A nanobody at an arginine among greasy neighbours: working through side-chain changes on an archaeal protein

One arginine stands out in this site: a positive charge set among leucines and phenylalanines, so a binder has to satisfy both charge and grease. The target is an archaeal ribosomal protein eL8/eL30/eS12/Gadd45 domain-containing protein, and the binder is a nanobody. Every structure and outcome here is computed by a prediction model; no experiment has tested any of them.

Target sequence: MAKKKDVGEELKVLRQKVQDGKAIVGKERVLKQLKSGTLSKVFLSSNCPEKVKEDIQYYAQLAKIPVIELEQNNVELGLFCKKNYFISVVGSIGE
Starting nanobody: QVQLQESGGGLVQAGGSLRLSCAVSGSIYGSSIFDWYRQAPGKQRELVASLFFGEITDYADSVKGRFTITRDNAKNTVYLQMNSLKPEDTAVYYCHASGMTSGSEPRLLEYWGQGTQVTVSS

Predicted structure:
């Protein structure tokens, strides 16, 4: 896990990606994008189900995409992404 | 039933300081995100400062090092301290809050204040 300060900086970048429409939300969409190679980073909620986390980490490793585990739960991540539902997985597009 | 009321705007000379207040009536949950936006005449509204997850702050490049967002939980108030003000900071400043409802089904809610005018003369 990255240090708390480093994760804070990653969250600032992710917030800009959300505002720019460059955030992909949800396990299925993120897995699809990991296979296509368009993601730069993946973020997991603190309460992401273990099976989902394992699947994401496996494909992210193959794609050489960093996976960042957040202290925020899926409700907080949903709010952060401006959605009215739970979000356990978010991917950011490009740099 | 959440309402946001800005105050603290006014006329100030360049180089001066102002502190804007955003009084929050009603209950916004602890996972709330607070923002300050501004809109100058003829321009699009722009994000100036954000406070999220209780402790993380972020700022537009144009105000970094000059503006500070804070929250006083006891007074249920969010502040924007503006130092070293420039004429280009002249705008109507809006407080914005977003949060999730309590209960069994989360729902995103967003609230806007009515704005407070800041005018910086040269």
């Amino acid at each position: 896990m990255a240090k708390k300060k480093d994760v804070g900086e990653e969250l600032k970048v992710l917030r800009q990606k959300v505002q720019d429409g460059k955030a992909i939300v949800g396990k299925e969409r993120v897995l699809k994008q990991l296979k296509s190679g368009t993601l730069s980073k993946v973020f997991l909620s603190s309460n992401c189900p273990e099976k989902v986390k394992e699947d994401i980490q496996y494909y992210a490793q193959l794609a050489k995409i960093p996976v960042i585990e957040l202290e925020q739960n899926n409700v907080e991540l949903g709010l952060f992404c401006k959605k009215n539902y739970f979000i356990s997985v978010v991917g950011s597009i490009g740099e | 039933q959440v309402q946001l009321q800005e105050s603290g705007g006014g006329l100030v000379q360049a180089g001066g300081s102002l502190r804007l207040s955003c009084a929050v009536s009603g209950s916004i949950y602890g996972s709330s995100i607070f923002d300050w936006y501004r809109q100058a005449p003829g321009k699009q509204r722009e994000l100036v400062a954000s406070l999220f997850f209780g402790e993380i702050t972020d700022y537009a490049d144009s105000v970094k090092g000059r503006f500070t967002i804070t929250r006083d939980n006891a007074k249920n108030t969010v502040y924007l301290q503006m130092n070293s003000l420039k004429p280009e900071d002249t705008a109507v400043y809006y407080c914005h809050a977003s949060g999730m409802t309590s209960g069994s089904e989360p729902r995103l809610l967003e609230y806007w204040g009515q704005g407070t005018q800041v005018t910086v003369s040269s």

Numbering runs sequentially along each chain. The arginine is the target's Arg15, and in the starting model the binder's Asp35, in CDR1, forms a salt bridge with it. Nearby, binder Ile33 covers the target's Leu79 and Phe80. From CDR2, binder Phe52 and Phe53 lie over target Leu11 and Phe80, while Thr57 makes a backbone hydrogen bond to target Lys12. From CDR3, binder Met100 meets target Val75, Gly78 and Leu79, and binder Pro106 and Leu108 reach target Phe86, Lys82 and Asn84. This starting nanobody is the first baseline.

What happens when two neighbours in CDR3 change together, G99E + M100L? The modelled interaction gets stronger, and this mutant becomes the baseline. Binder Glu99 only grazes target Leu79, just as Gly99 did. Leu100 keeps Met100's contacts with target Val75, Gly78 and Leu79 and adds Asn84 and Phe86. The wider contact of a compact, greasy leucine probably helps, though the pair was not separated.

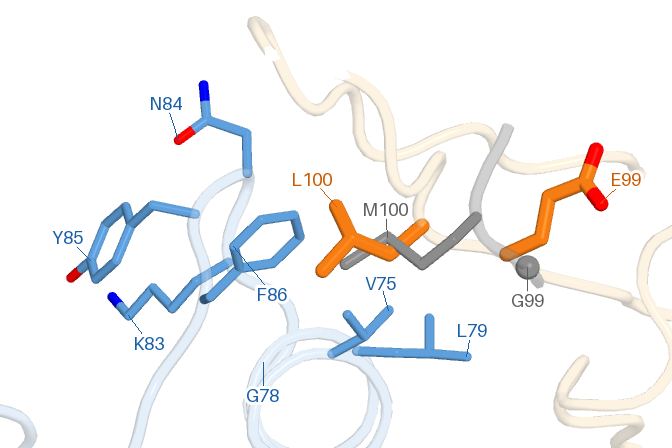
Close-up of M100L and G99E near target Val75, Leu79, Asn84 and Phe86, with the old side chain gray, the new one orange and the target's residues blue. In every panel, a dashed line is a polar contact in that particular model; only those that persist from model to model count as bonds in the text.

Can the new baseline take four substitutions spread over all three loops, I33L + E55S + S102V + L108V? This mutant is predicted to weaken binding greatly, so the baseline stays. Before the change, binder Ile33 touches target Arg15 and Leu79, Glu55 pairs with target Lys4, and Leu108 lies on target Lys82; Ser102 has only a glancing contact with target Phe86. Afterwards the model offers no placement worth trusting. Losing the charge of Glu55 or reshaping the two greasy side chains could each contribute, and the combination cannot say which.

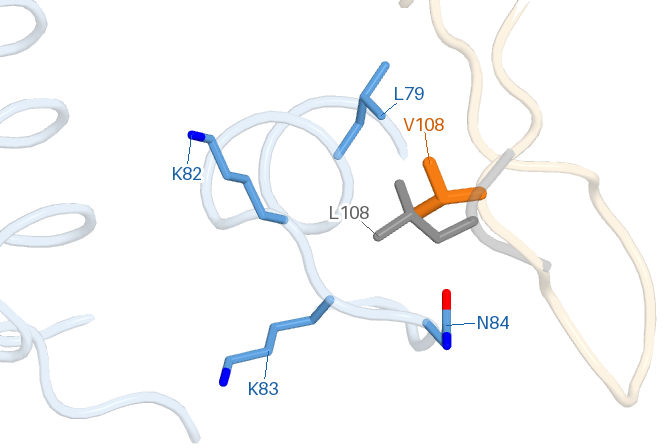
Close-up of L108V near target Leu79, Lys82, Lys83 and Asn84.

What if CDR1 and CDR2 are reworked together, with I33L + S50F + F53L + I56T? The modelled interaction gets far weaker, and the baseline is kept. The binder shifts on the target. Phe53 had covered target Leu11, Gln72, Glu76 and Phe80; Leu53 keeps only Glu76, with a backbone hydrogen bond there. Thr56 gives up Ile56's contact with target Lys12, while Phe50 gains target Phe80. Binder Tyr37 also gains a hydrogen bond to target Lys82, but the salt bridge from Asp35 to target Arg15 is gone. That lost charge pairing is a likely part of the cost, whichever substitution moved the binder.

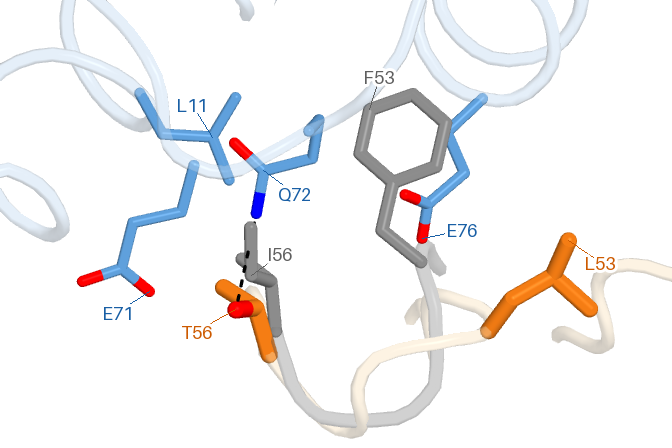
Close-up of F53L and I56T, with the old binder laid onto the new pose, near target Leu11, Glu71, Gln72 and Glu76.

Does a greasier residue in CDR3, paired with a new positive charge, matter in S102V + S104R? Predicted binding is essentially unchanged, so the baseline is not replaced. Binder Val102 rests on target Val75 and Phe86, where Ser102 had only brushed Phe86. Residue 104 has no lasting contact with the target as either serine or arginine. The extra greasy contact may simply be too small to count.

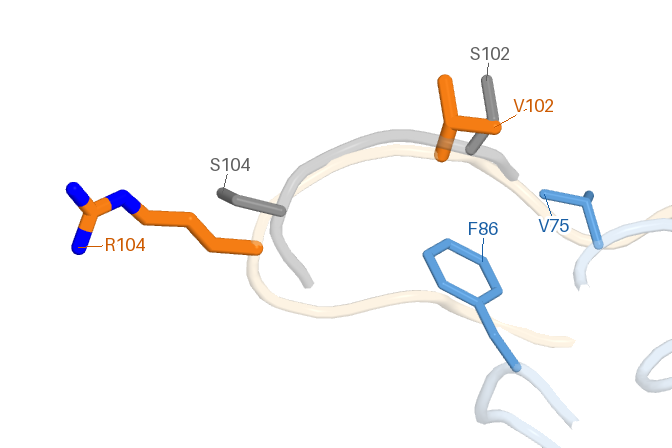
Close-up of S102V and S104R near target Val75 and Phe86.

How does the same loop respond to L100K + R107I? This mutant is predicted to diminish binding severely, and the baseline stands. Binder Leu100 had been touching target Val75, Gly78, Leu79, Asn84 and Phe86, whereas Arg107 merely skimmed Asn84. With both changed, no dependable pose emerges. A charged lysine is a poor replacement for leucine among greasy target residues, which probably explains much of the loss, although Ile107 came with it.

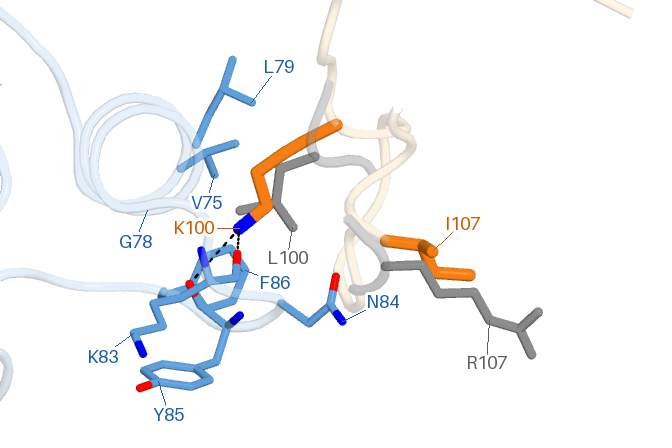
Close-up of L100K and R107I near target Val75, Leu79, Asn84 and Phe86.

What do two polar side chains do in S31K + F53Q? They are predicted to weaken binding by a wide margin; the baseline carries on. Binder Ser31 had sat against target Glu76, and Phe53 had covered target Leu11, Gln72, Glu76 and Phe80. The mutant's placement is too uncertain to read new contacts from. Lysine could in principle suit the acidic Glu76, so the loss of Phe53's broad aromatic surface is the likelier problem, but the two were not tested apart.

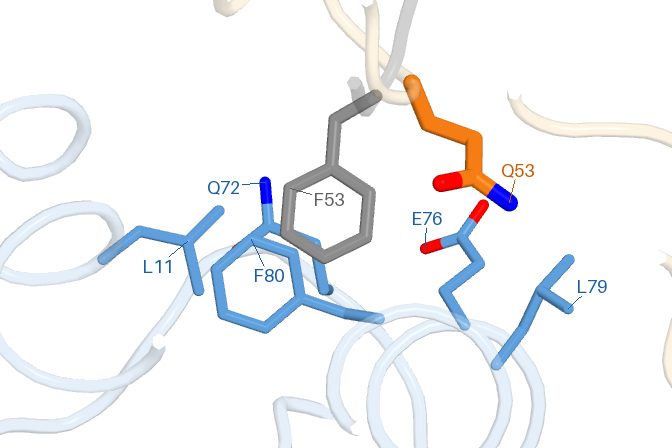
Close-up of F53Q near target Leu11, Gln72, Glu76 and Phe80.

Is there room for larger side chains in I33Y + T101I? The modelled interaction gets much weaker, and the baseline remains. In it, binder Ile33 lies against target Arg15 and Leu79, while Thr101 makes slight contact with target Phe86. The model cannot settle on a position for the mutant. Tyrosine's bulk may not fit where isoleucine did, though the change at 101 clouds that reading.

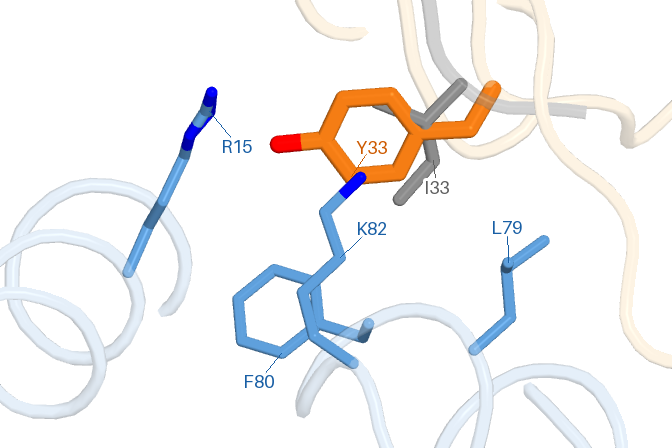
Close-up of I33Y near target Arg15, Leu79, Phe80 and Lys82.

And if position 53 is cut back to a small side chain while position 31 turns positive, as in S31R + F53A? The mutant is predicted to bind far less well, leaving the baseline in place. The contacts at stake are again Ser31's with target Glu76 and Phe53's with target Leu11, Gln72, Glu76 and Phe80, and again the predicted pose is unreliable. Alanine offers little surface to replace a phenylalanine, a plausible cause that Arg31 keeps from being certain.

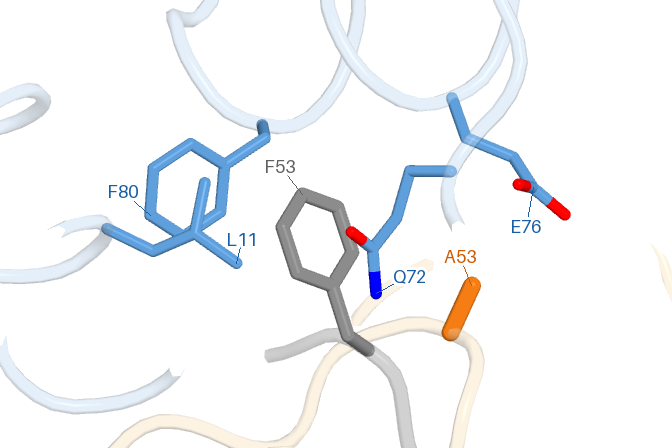
Close-up of F53A near target Leu11, Gln72, Glu76 and Phe80.

Does Val102 behave differently beside a serine, in S102V + G103S? The prediction barely moves, and the baseline is retained. Binder Val102 now rests on target Val75, Ser103 grazes target Phe86 as Gly103 did, and Phe52 loses its contact with target Lys12. A small greasy gain and a small loss elsewhere may roughly cancel.

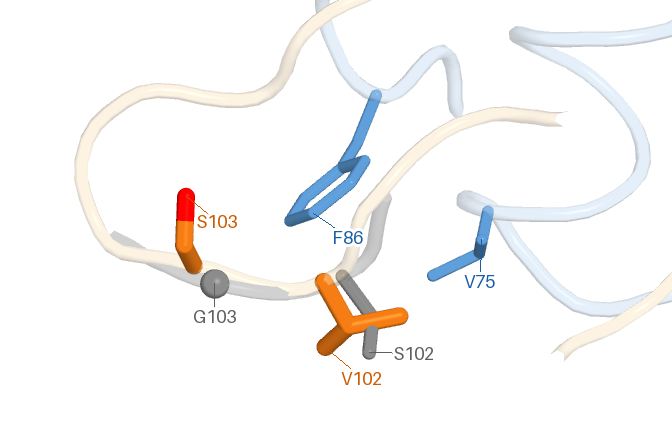
Close-up of S102V and G103S near target Val75 and Phe86.

What follows from changing CDR2 and CDR3 at once, with F52S + D58Q + S98L + S102I? A large drop in predicted binding follows, and the baseline holds. Binder Phe52 had spanned target Leu11, Lys12, Arg15 and Phe80, and Asp58 had lain against target Lys12; Ser98 and Ser102 had only marginal contacts. None of the replacements can be placed with confidence. Removing Phe52's greasy surface and Asp58's negative charge beside a lysine would both be expected to hurt, but their shares are unknown.

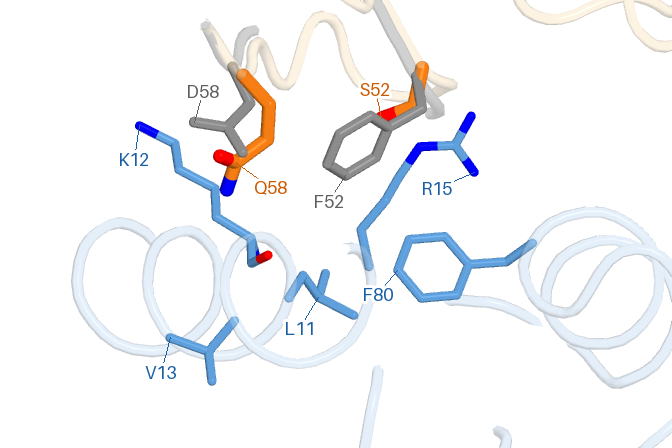
Close-up of F52S and D58Q, with the variant laid onto the earlier design's pose, near target Leu11, Lys12, Arg15 and Phe80.

Can the binder absorb D35Q + T57F + P106R + L108M? This mutant is predicted to weaken binding drastically, so nothing is carried forward. At risk are Asp35's salt bridge with target Arg15, Thr57's backbone hydrogen bond to target Lys12, Pro106's contacts with target Asn84, Tyr85 and Phe86, and Leu108's with target Lys82. The resulting model is not trustworthy. Glutamine carries no charge to pair with Arg15, which is one probable cause among four candidates.

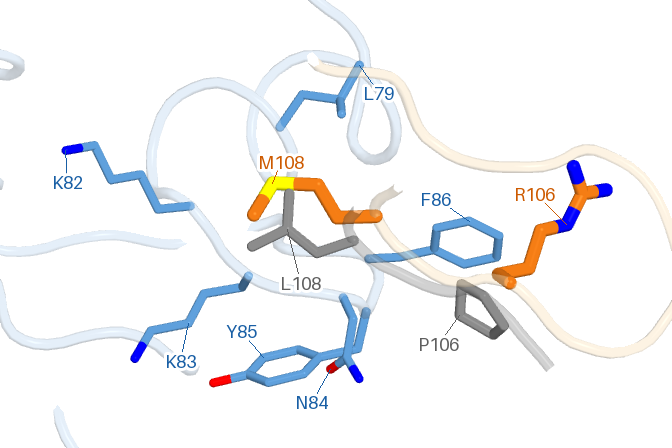
Close-up of L108M and P106R near target Lys82, Asn84, Tyr85 and Phe86.

What does the baseline make of Y29S + S32A + F52I + S104R? The modelled interaction gets stronger, and this mutant becomes the new baseline. Binder Ile52 keeps target Arg15 and Phe80 but gives up Leu11 and Lys12, and Phe53 also lets go of Leu11. In exchange, binder Ser31 gains a hydrogen bond to target Glu76, and Ser50 gains one to target Arg15. Positions 29 and 104 have no steady contact before or after, and Ala32 only skims target Leu79, as Ser32 did. The smaller isoleucine may let these polar contacts form, but the four substitutions were never separated.

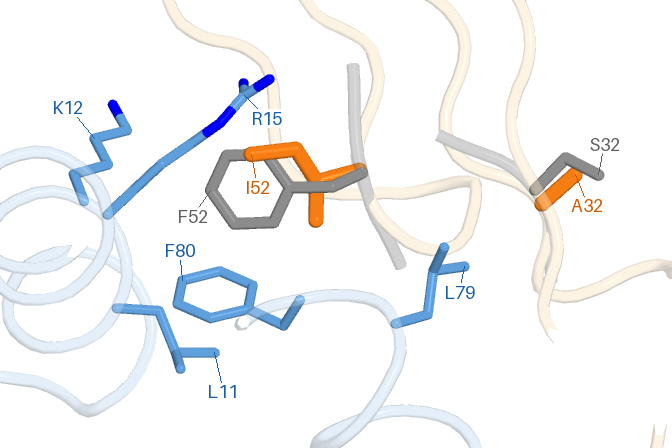
Close-up of F52I and S32A near target Leu11, Lys12, Arg15, Leu79 and Phe80.

Do two charged residues matter to this baseline, as tested by E55S + R107Q? Binding is predicted to stay about the same, so the baseline does not change. Neither position has a steady target contact here, before or after, which fits the flat result.

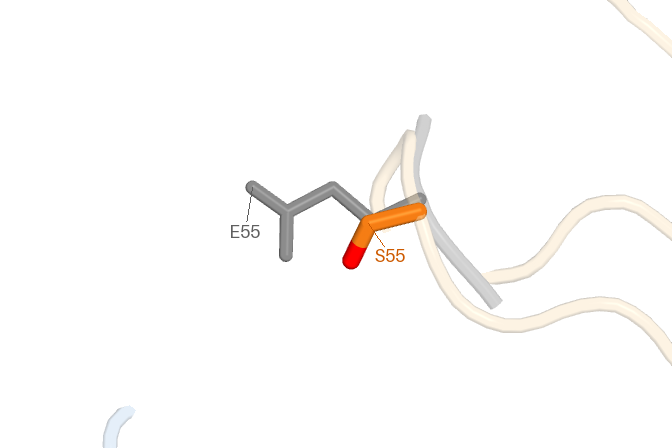
Close-up of E55S, with no target residue close enough to be drawn.

How does CDR1 and CDR2 chemistry respond to I33L + S50F + F53Y + I56Q? Predicted binding falls steeply, and the baseline is kept. Binder Ile33 had touched target Leu79, Ser50 had hydrogen-bonded to target Arg15, Phe53 had covered target Gln72, Glu76 and Phe80, and Ile56 had rested on target Leu11 and Lys12. The mutant has no reliable pose. Phenylalanine cannot replace serine's side-chain hydrogen bond, a likely cost, though three other changes share the blame.

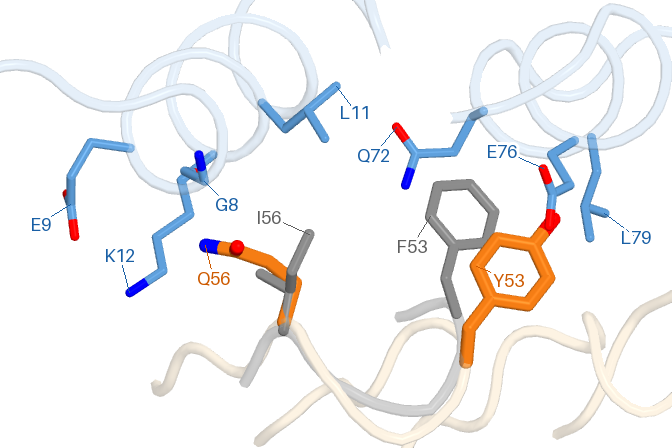
Close-up of I56Q and F53Y, with the variant laid onto the earlier design's pose, near target Leu11, Lys12, Gln72 and Glu76.

What about the far end of CDR3, with E105P + R107Q? The modelled interaction neither gains nor loses noticeably, and the baseline stays. Both positions lack steady target contact throughout. Binder Leu108 picks up target Lys83, evidently without much effect.

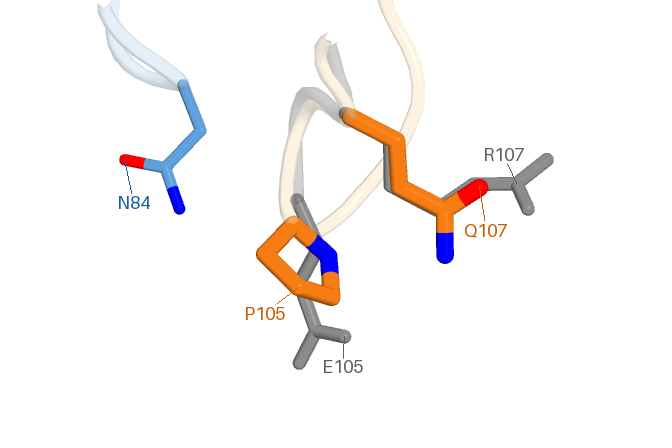
Close-up of R107Q and E105P near target Asn84.

Finally, what becomes of E99R + L100T + S102A + L108I? The mutant is predicted to weaken binding, a clear loss but not a collapse, and the baseline survives. Binder Thr100 keeps only target Val75 of Leu100's five partners. Ile108 actually gains, touching target Leu79 and Lys83 and adding a backbone hydrogen bond to Asn84, while Pro106 loses Asn84. Arg99 still just grazes Leu79, and Ala102 drops its faint contacts. The smaller, more polar Thr100 probably accounts for much of the loss, though four changes came together.

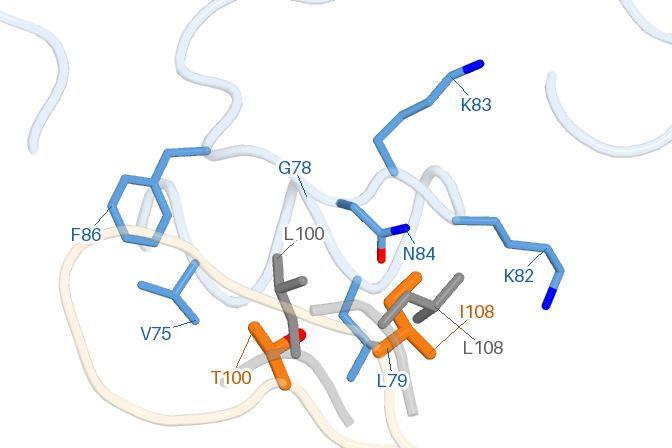
Close-up of L100T and L108I near target Val75, Leu79, Lys82, Asn84 and Phe86.

The best design overall is therefore the Y29S + S32A + F52I + S104R mutant, built on G99E + M100L. It is predicted to bind far better than the starting nanobody, with moderate confidence in its interface.

Final nanobody: QVQLQESGGGLVQAGGSLRLSCAVSGSISGSAIFDWYRQAPGKQRELVASLIFGEITDYADSVKGRFTITRDNAKNTVYLQMNSLKPEDTAVYYCHASELTSGREPRLLEYWGQGTQVTVSS

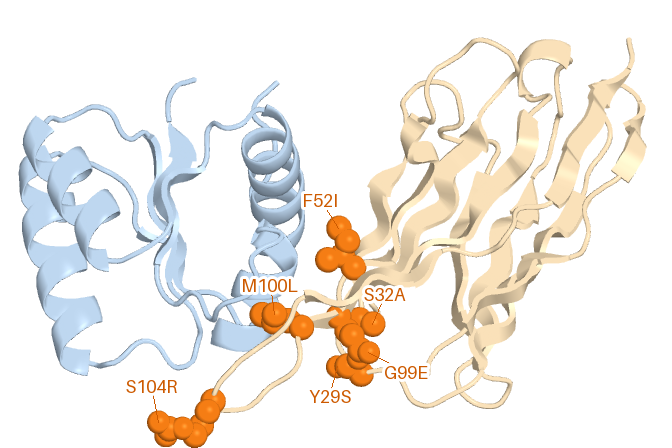
The whole final complex, target pale blue and binder pale orange, with the side chains that differ from the start as orange spheres.

For this target, the predictions favor a binder that meets grease with grease and charge with its opposite. At position 100, leucine suits the patch formed by target Val75, Gly78, Leu79, Asn84 and Phe86; the mutants with lysine or threonine there both lose. Position 53 appears to want phenylalanine over target Gln72, Glu76 and Phe80, since every mutant with leucine, glutamine, alanine or tyrosine there does far worse, always alongside other changes. Isoleucine at 33 looks worth keeping for the same reason, with the same doubt. At position 52, isoleucine appears in the best design, whereas serine appears in a mutant that fares badly.

Around target Arg15, the predictions favor Asp35 for its negative charge and a small, polar Ser50; large phenylalanine at 50 appears only in mutants that lose heavily. Ser31 can hydrogen-bond to target Glu76. Near target Lys12, Ile56, Thr57 and Asp58 are sensibly left alone, as are Pro106 and Leu108 near target Lys82 and Asn84, though none was tested singly. Positions 102, 105 and 107 tolerate some changes with little predicted effect, so they offer freedom more than gain. Above all, avoid putting charge or polarity where leucine 100 sits, and avoid trading away the salt bridge to Arg15.